# Side-chain substitutions in a minibinder against Protein C10

The target is Protein C10 from Ditrysia, and the sequence used here may represent a single domain of it.

Target sequence: MASLQSVTVDQVRLILTEIIEALESPDYAPKLDEAKEAAGNEMLKMMQIVFPMVVQIEMETIKRHGFINSREGIVQFTQLVREMERADTEVARLHSQVRAHYLPPVSISSTVDTSL

The binding site is built mostly from helices, with adjoining loops, and presents both nonpolar side chains and arginines. The binder is a helical miniprotein of 84 residues.

Starting binder sequence: SLAARIRKRVQARLLKKLRKVVEAAGGDEWTEDQKKTLQEIADEAKKYGLAELEEFVLEIKGNAKIVSEAKNLILFFMKLIFGN

Predicted starting complex, target first:
């Protein structure tokens, strides 16, 4: 029931850091780099090839910190991250690093009004 | 800020519309009405500076077959990336 048991900002920072360390580890980084090359910076291919690999690592990590190892669990964790990142710039930075592993650079940002 | 709250509200509305289109995917091509809806979502995302959402919608629009074959993954991806 109470799946959001008083998780702190520091715990979220730790979990995100552990996720990033795993993604960049010798065990996973070569596989992720190969998958990213196969996807060719195309968003839907990144979603099909890379995203499942990243999500698996995320789910294994959050399990060690008391979240359910499931899609529901990672959604719950991510909702908590989204809430905390509004007020904590380090959580926002870390979350951005995780997202960068399966989201290609936004190419259409160069078509936004340059007067901004 | 007010601008950030507006963007968040607009994003949620656009994601609701996008989810309905993705759930209705069923063939190799979008219908003309679905293409129009997807373009309108992309245009509104652009208007409010939601560049990541705009790019995602345009990818959806260009890839009806992939979307129809991977609906559940795409819906999960949307929930995780955009919060809805």
């Amino acid at each position: 029931m109470a799946s959001l048991q008083s998780v702190t900002v520091d715990q979220v920072r730790l979990i995100l850091t552990e996720i990033i360390e795993a993604l960049e580890s010798p065990d996973y980084a070569p596989k992720l780099d190969e998958a990213k090359e196969a996807a060719g910076n195309e968003m839907l291919k990144m979603m099909q090839i890379v995203f499942p690999m990243v999500v698996q690592i995320e789910m294994e990590t959050i399990k060690r910190h008391g979240f359910i190892n499931s899609r529901e669990g990672i959604v719950q964790f991510t909702q908590l991250v989204r809430e905390m990142e509004r007020a904590d710039t380090e959580v926002a930075r870390l979350h951005s690093q995780v997202r960068a592993h399966y989201l290609p650079p936004v190419s259409i940002s160069s078509t936004v009004d340059t007067s901004l | 800020s007010l601008a950030a709250r507006i963007r968040k509200r607009v994003q949620a509305r656009l994601l609701k519309k996008l989810r309905k289109v993705v759930e209705a995917a069923g063939g190799d091509e979008w219908t003309e009405d679905q293409k129009k809806t997807l373009q309108e979502i992309a245009d509104e995302a652009k208007k409010y500076g939601l560049a990541e959402l705009e790019e995602f919608v345009l990818e959806i629009k260009g890839n009806a077959k992939i979307v129809s074959e991977a609906k559940n993954l795409i819906l999960f991806f949307m929930k995780l990336i955009f919060g809805n």

All complex structures are predictions, and every effect on binding is computed from them rather than measured. Each design is made from the current lead, the best-ranked sequence so far, and compared with it. The starting binder is the first lead.

## 1. F76V

F76V, in binder helix 4, lowers computed binding. The phenylalanine lies among target F51, V55, R71, I74 and V75, whereas valine reaches only F51. The short side chain probably leaves much of this largely nonpolar pocket empty.

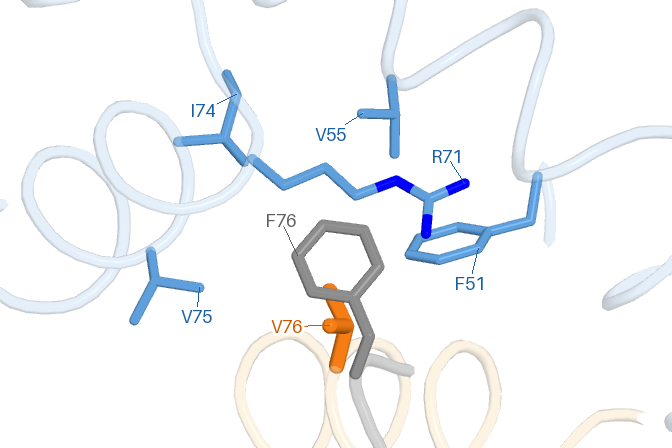
F76V, with the old side chain in gray, the new one in orange, and target F51, V55, R71, I74 and V75 in blue. These views use one predicted model apiece and draw its polar contacts as dashes; some don't hold up in repeat predictions, and the text doesn't count them.

## 2. F82Y

With F82Y, the design ranks about the same. Binder F82, in helix 4, only grazes target R82, while tyrosine makes a backbone hydrogen bond to it. However, binder L80 loses its own bond to that arginine and binder E55 leaves target M43, so gains and losses may cancel.

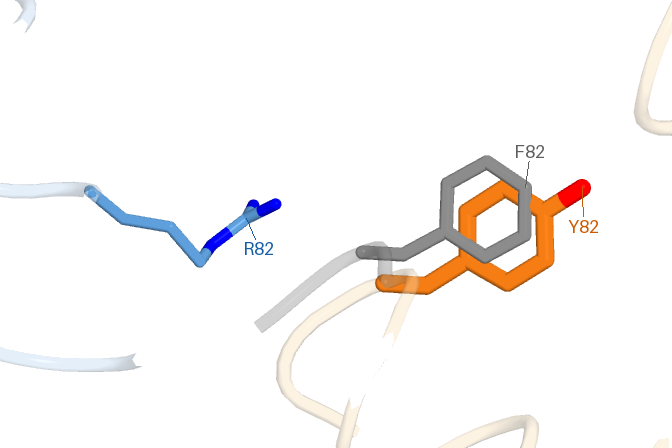
F82Y beside target R82.

## 3. I74D

The calculation strongly disfavors I74D. Binder I74, in helix 4, rests against target M47, and with aspartate there the binder cannot be placed reliably. A likely cause is the cost of stripping water from a charged group beside a nonpolar methionine.

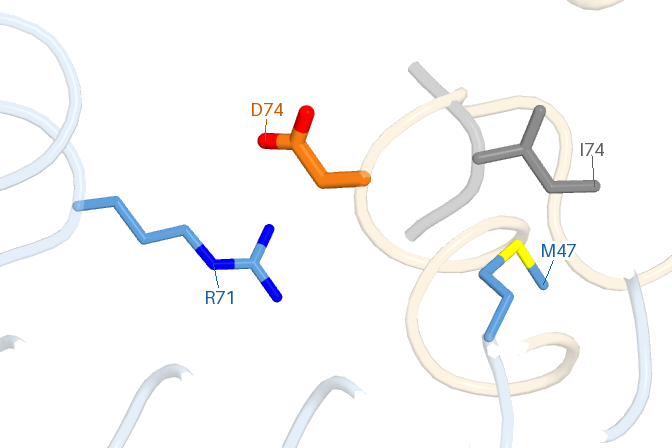
I74D overlaid on the current lead's pose, with target M47 and R71.

## 4. I74F

I74F leaves computed binding essentially unchanged. The ring keeps the contact with target M47 and extends to L44, while binder L73 picks up target Q48. The position seems to accept a larger nonpolar residue without benefiting from it, and isoleucine stays.

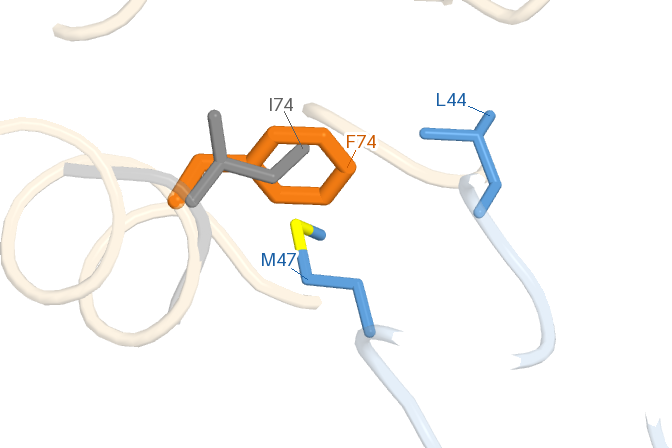
I74F with target L44 and M47.

## 5. E59W

E59W, in helix 3, ranks worse. Glutamate lies against target M43 and L44, and tryptophan adds M47. The binder also shifts: its L73 gains target Q48, but its E55 and N63 lose target M43 and L44, respectively. Making room for the bulky ring may cost more than the added contacts return.

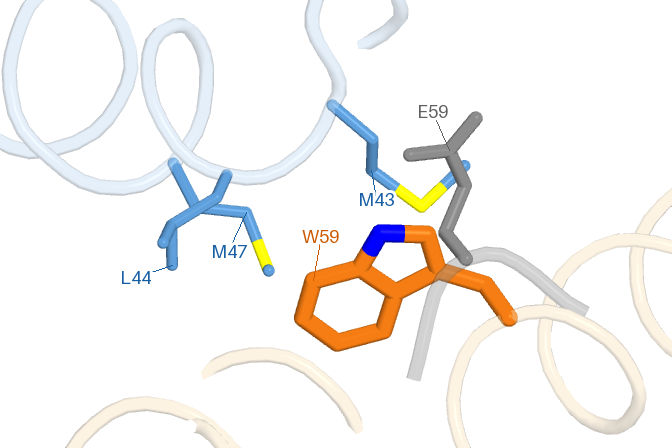
E59W with target M43, L44 and M47.

## 6. F56M

Computed binding holds steady with F56M. Both side chains lean from helix 3 onto target M43, suggesting that this nonpolar contact does not require an aromatic ring. The starting binder remains the current lead.

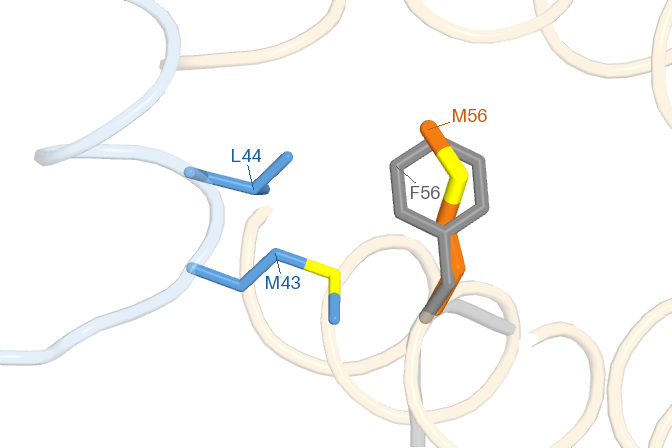
F56M near target M43 and L44.

## 7. L80V

Computed binding goes up sharply with L80V. Leucine at this helix 4 position touches target F51, I74, V75 and T78. Valine retains only F51 among these, along with the backbone hydrogen bond to target R82.

The contacts alone do not explain the gain. One possibility is that leucine is crowded here and a shorter side chain lets the helix settle more comfortably. This design becomes the current lead.

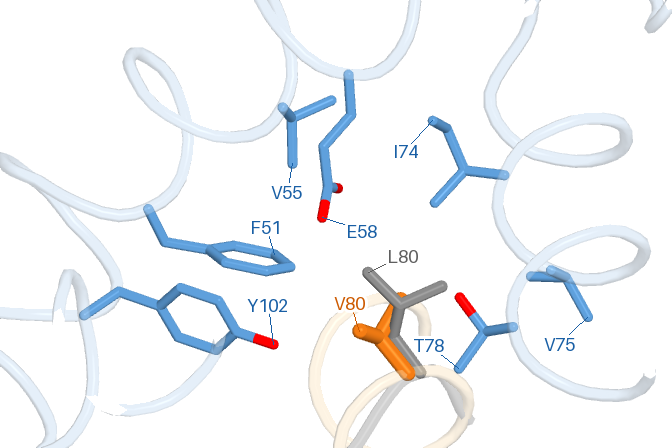
L80V among target F51, I74, V75, T78 and Y102.

## 8. G49T+V80W

G49T+V80W ranks far worse and yields no dependable model of the complex. Binder G49 is a loop residue with no consistent target contact, while V80 sits against target F51. Tryptophan may be too large for position 80, but replacing a flexible glycine could also strain the loop, and the effects cannot be separated.

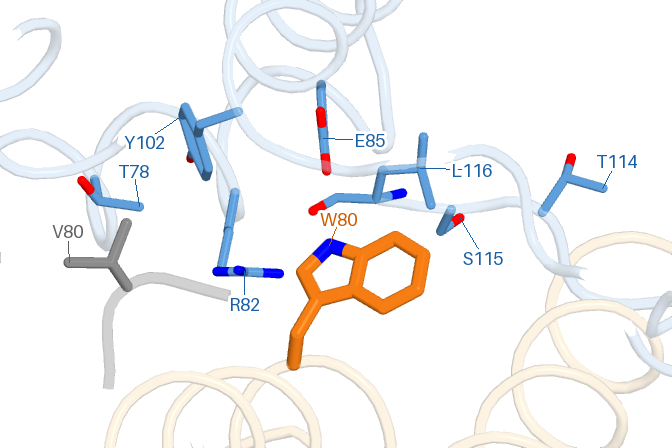
V80W superimposed on the current lead's pose, with target T78, R82, E85 and Y102.

## 9. F76D

F76D sends computed binding steeply down. Aspartate forms a salt bridge with target R71 but gives up the ring's packing across the pocket, and binder F77 loses target Y102. An ion pair appears to be a poor exchange for so much buried nonpolar surface.

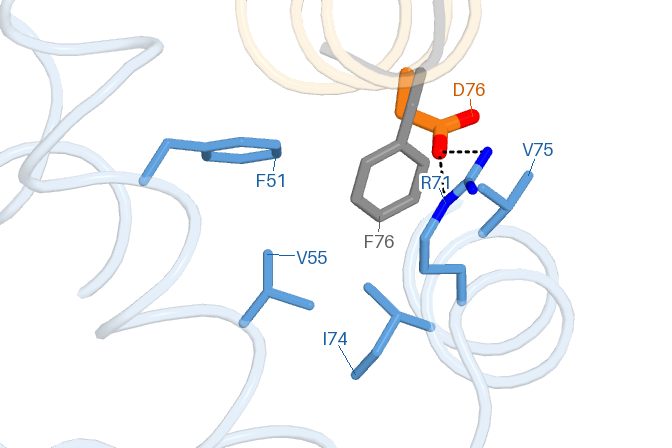
F76D with target F51, V55, R71, I74 and V75.

## 10. F76Q+F77V

F76Q+F77V is heavily disfavored by the calculation. In the current lead, F76 fills its pocket and neighboring F77 meets target M47, F51 and Y102. With one ring replaced by a polar group and the other by a small one, the binder's placement becomes uncertain. Either substitution or both could be responsible.

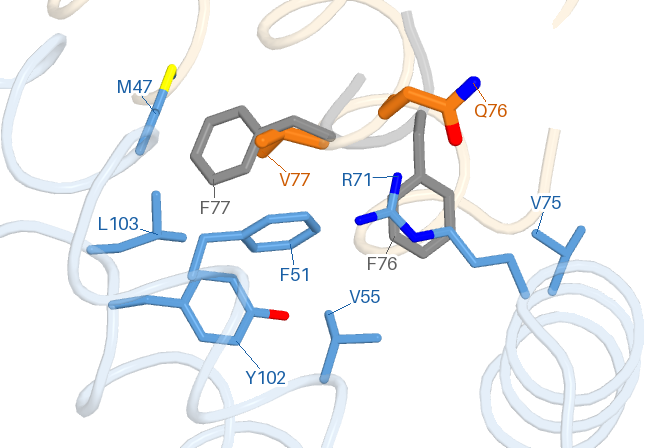
F76Q+F77V with target M47, F51, V55, R71, V75, Y102 and L103.

## 11. A51S

A51S makes no appreciable difference to the ranking. Alanine, in helix 3, skims target V106, I108 and S109, and serine similarly brushes V106, I108 and S110. Such a peripheral position probably gives a hydroxyl little to do, and the substitution is not kept.

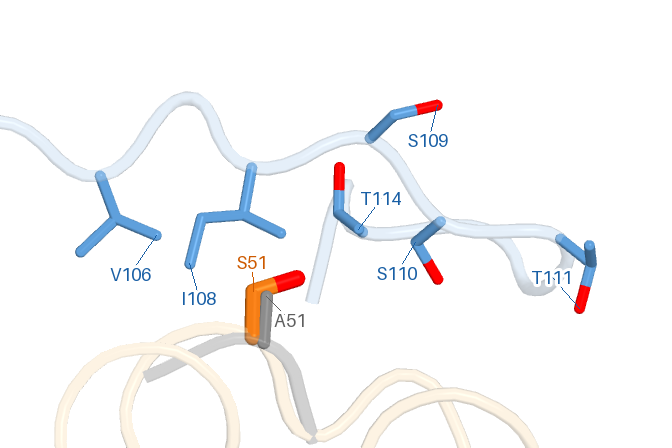
A51S near target V106, I108, S109 and S110.

## 12. R7K+F82L

Computed binding goes down with R7K+F82L. Binder position 7, in helix 1, loses a faint contact with target V112, while leucine at position 82 grazes target R82 much as phenylalanine does. Binder E59 gains a hydrogen bond to the backbone of target L44. These small changes do not account for the decline.

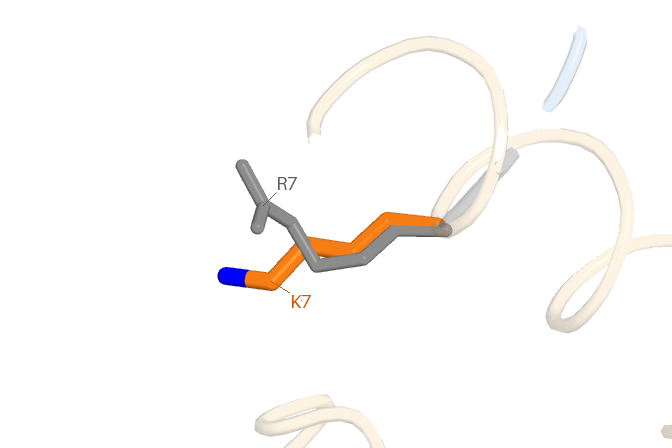
R7K, with the earlier binder laid onto the new pose and no target residue near enough to draw.

## 13. K8D+F76A

The K8D+F76A design ranks far worse. Aspartate in helix 1 removes a positive charge near target R86 but forms no lasting contact. Alanine at binder position 76 nearly vacates the pocket, just reaching target F51. The earlier substitutions at 76 make the missing ring the likelier cause, although this pair does not isolate it.

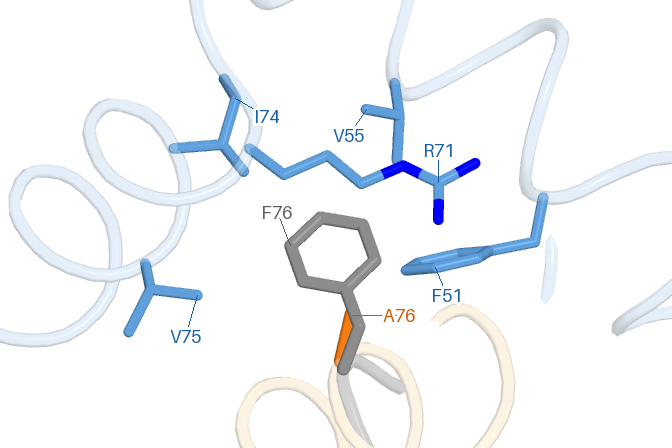
F76A with target F51, V55, R71, I74 and V75.

## 14. K8R+A70N

The calculation favors K8R+A70N. Arginine at binder position 8 still puts a like charge near target R86, but now also lies against it, as the flat ends of arginines can do. In helix 4, asparagine lightly touches target Q48 where alanine has no regular partner. Either change may contribute, and both join L80V in the current lead.

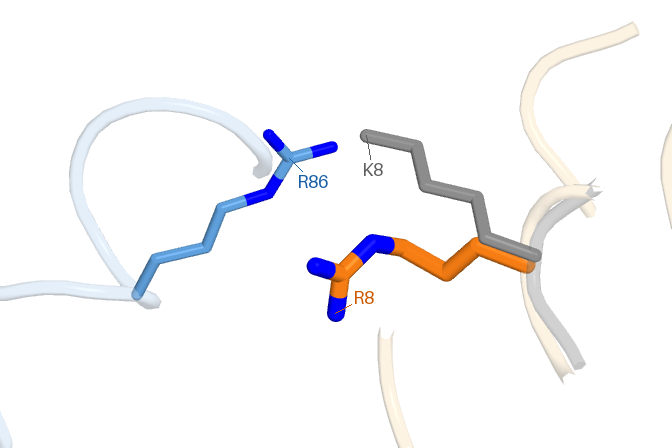
K8R beside target R86.

## 15. F77M

F77M brings computed binding down. In the current lead, the ring spans target M43, M47, F51, Y102 and L103, while methionine keeps only M47 and F51. A backbone hydrogen bond to target R82 also passes from binder V80 to F82. The slimmer, more flexible chain probably covers this broad patch less well.

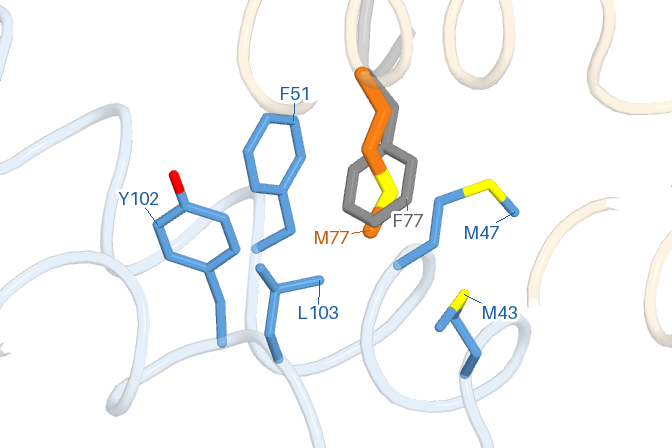
F77M with target M43, M47, F51, Y102 and L103.

## 16. E55K

E55K ranks better. Lysine preserves this helix 3 position's contact with target M43 and donates a hydrogen bond to the backbone of target N41, which a charged glutamate side chain cannot do. Binder E59 also gains contact with target E42 and a hydrogen bond to the M43 backbone. Helix 3 thus appears better seated, and the substitution is carried forward.

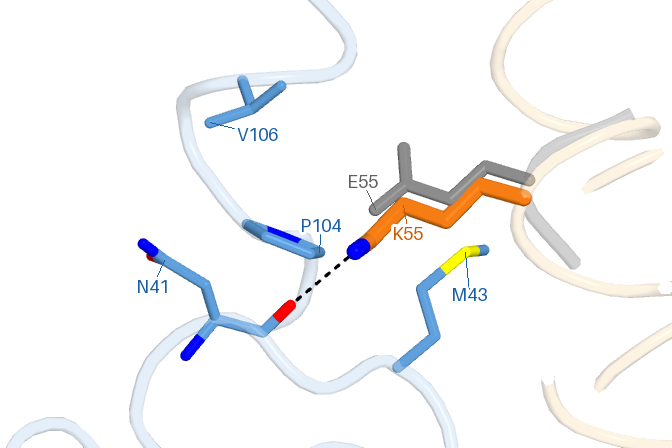
E55K with target N41, M43, P104 and V106.

## 17. F76Y

F76Y ranks about level with the current lead. Tyrosine stays against target F51, R71 and V75, loses V55 and I74, and adds a hydrogen bond to the R71 backbone. The retained ring probably explains why it is tolerated where valine and aspartate are not. Phenylalanine remains in the lead.

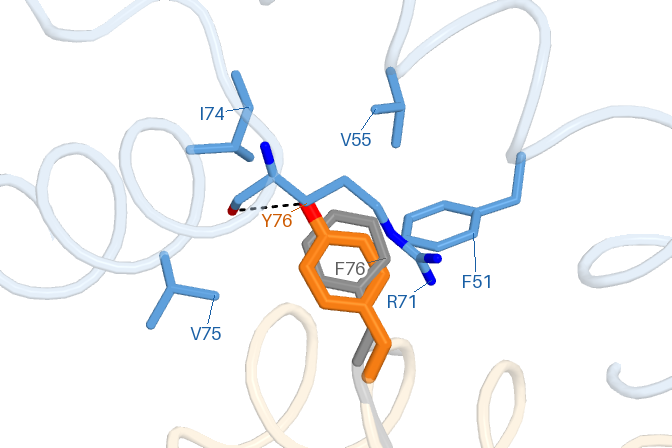
F76Y with target F51, V55, R71, I74 and V75.

## 18. R8Y+E59V

R8Y+E59V is disfavored by the calculation. Tyrosine at binder position 8 loses target R86. Valine at 59 touches only target L44, giving up E42, M43 and the hydrogen bonds to the M43 and L44 backbone. Binder K55 also loses its bond to target N41, although binder I66 gains target L44. Losing these hydrogen bonds plausibly matters, but R8Y may share the responsibility.

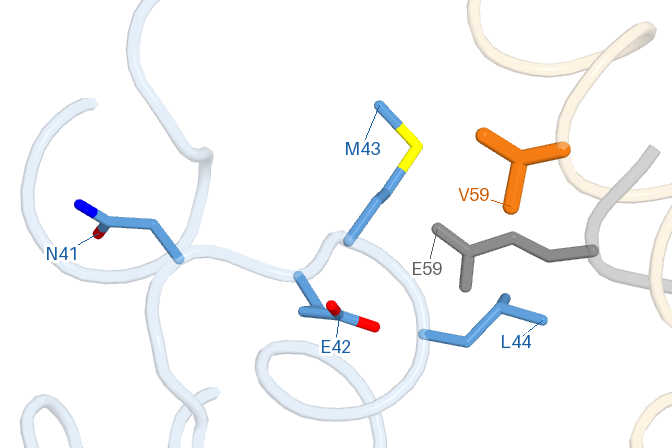
E59V with target N41, E42, M43 and L44.

## The resulting binder

The best design overall is design 16, which carries K8R+E55K+A70N+L80V. It ranks far better than the starting binder, and its interface is predicted with confidence.

Final binder sequence: SLAARIRRRVQARLLKKLRKVVEAAGGDEWTEDQKKTLQEIADEAKKYGLAELEKFVLEIKGNAKIVSENKNLILFFMKVIFGN

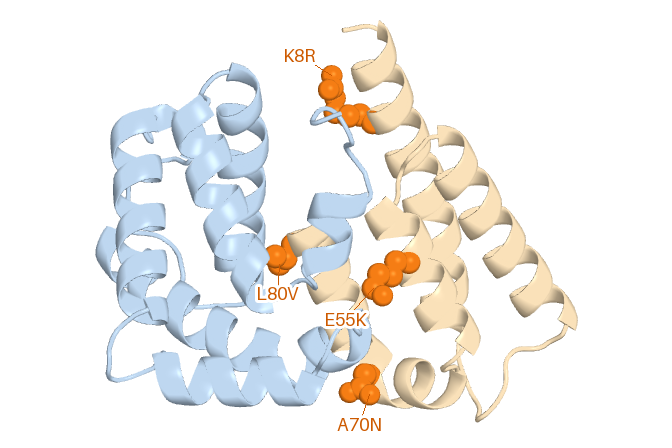
The whole final complex, with the target in pale blue, the binder in pale orange and the side chains that differ from the start as orange spheres.

## What this target wants from a binder

The predictions favor a nonpolar face on binder helix 4, laid across target M47, F51 and V75. Position 76 does best with an aromatic ring, either phenylalanine or tyrosine, and position 77 prefers phenylalanine to methionine. Position 74 accepts isoleucine or phenylalanine, whereas position 80 strongly prefers compact valine to leucine. Backbone hydrogen bonds secure this end of the helix, linking binder V80 to target R82 and binder I81 to target R82 and R99.

On helix 3, the calculation favors lysine at 55 and glutamate at 59, which bond to the target backbone at N41, M43 and L44. Binder position 56 takes phenylalanine or methionine, and binder E52 forms a salt bridge with target R99. Elsewhere in the binder, R8 and N70 are favored as a pair.

The predictions argue against small or charged residues at binder position 76, aspartate at 74, and tryptophan at 59 and probably at 80. They appear to reward a side chain's fit to its own part of the site more than the number of neighbors it touches.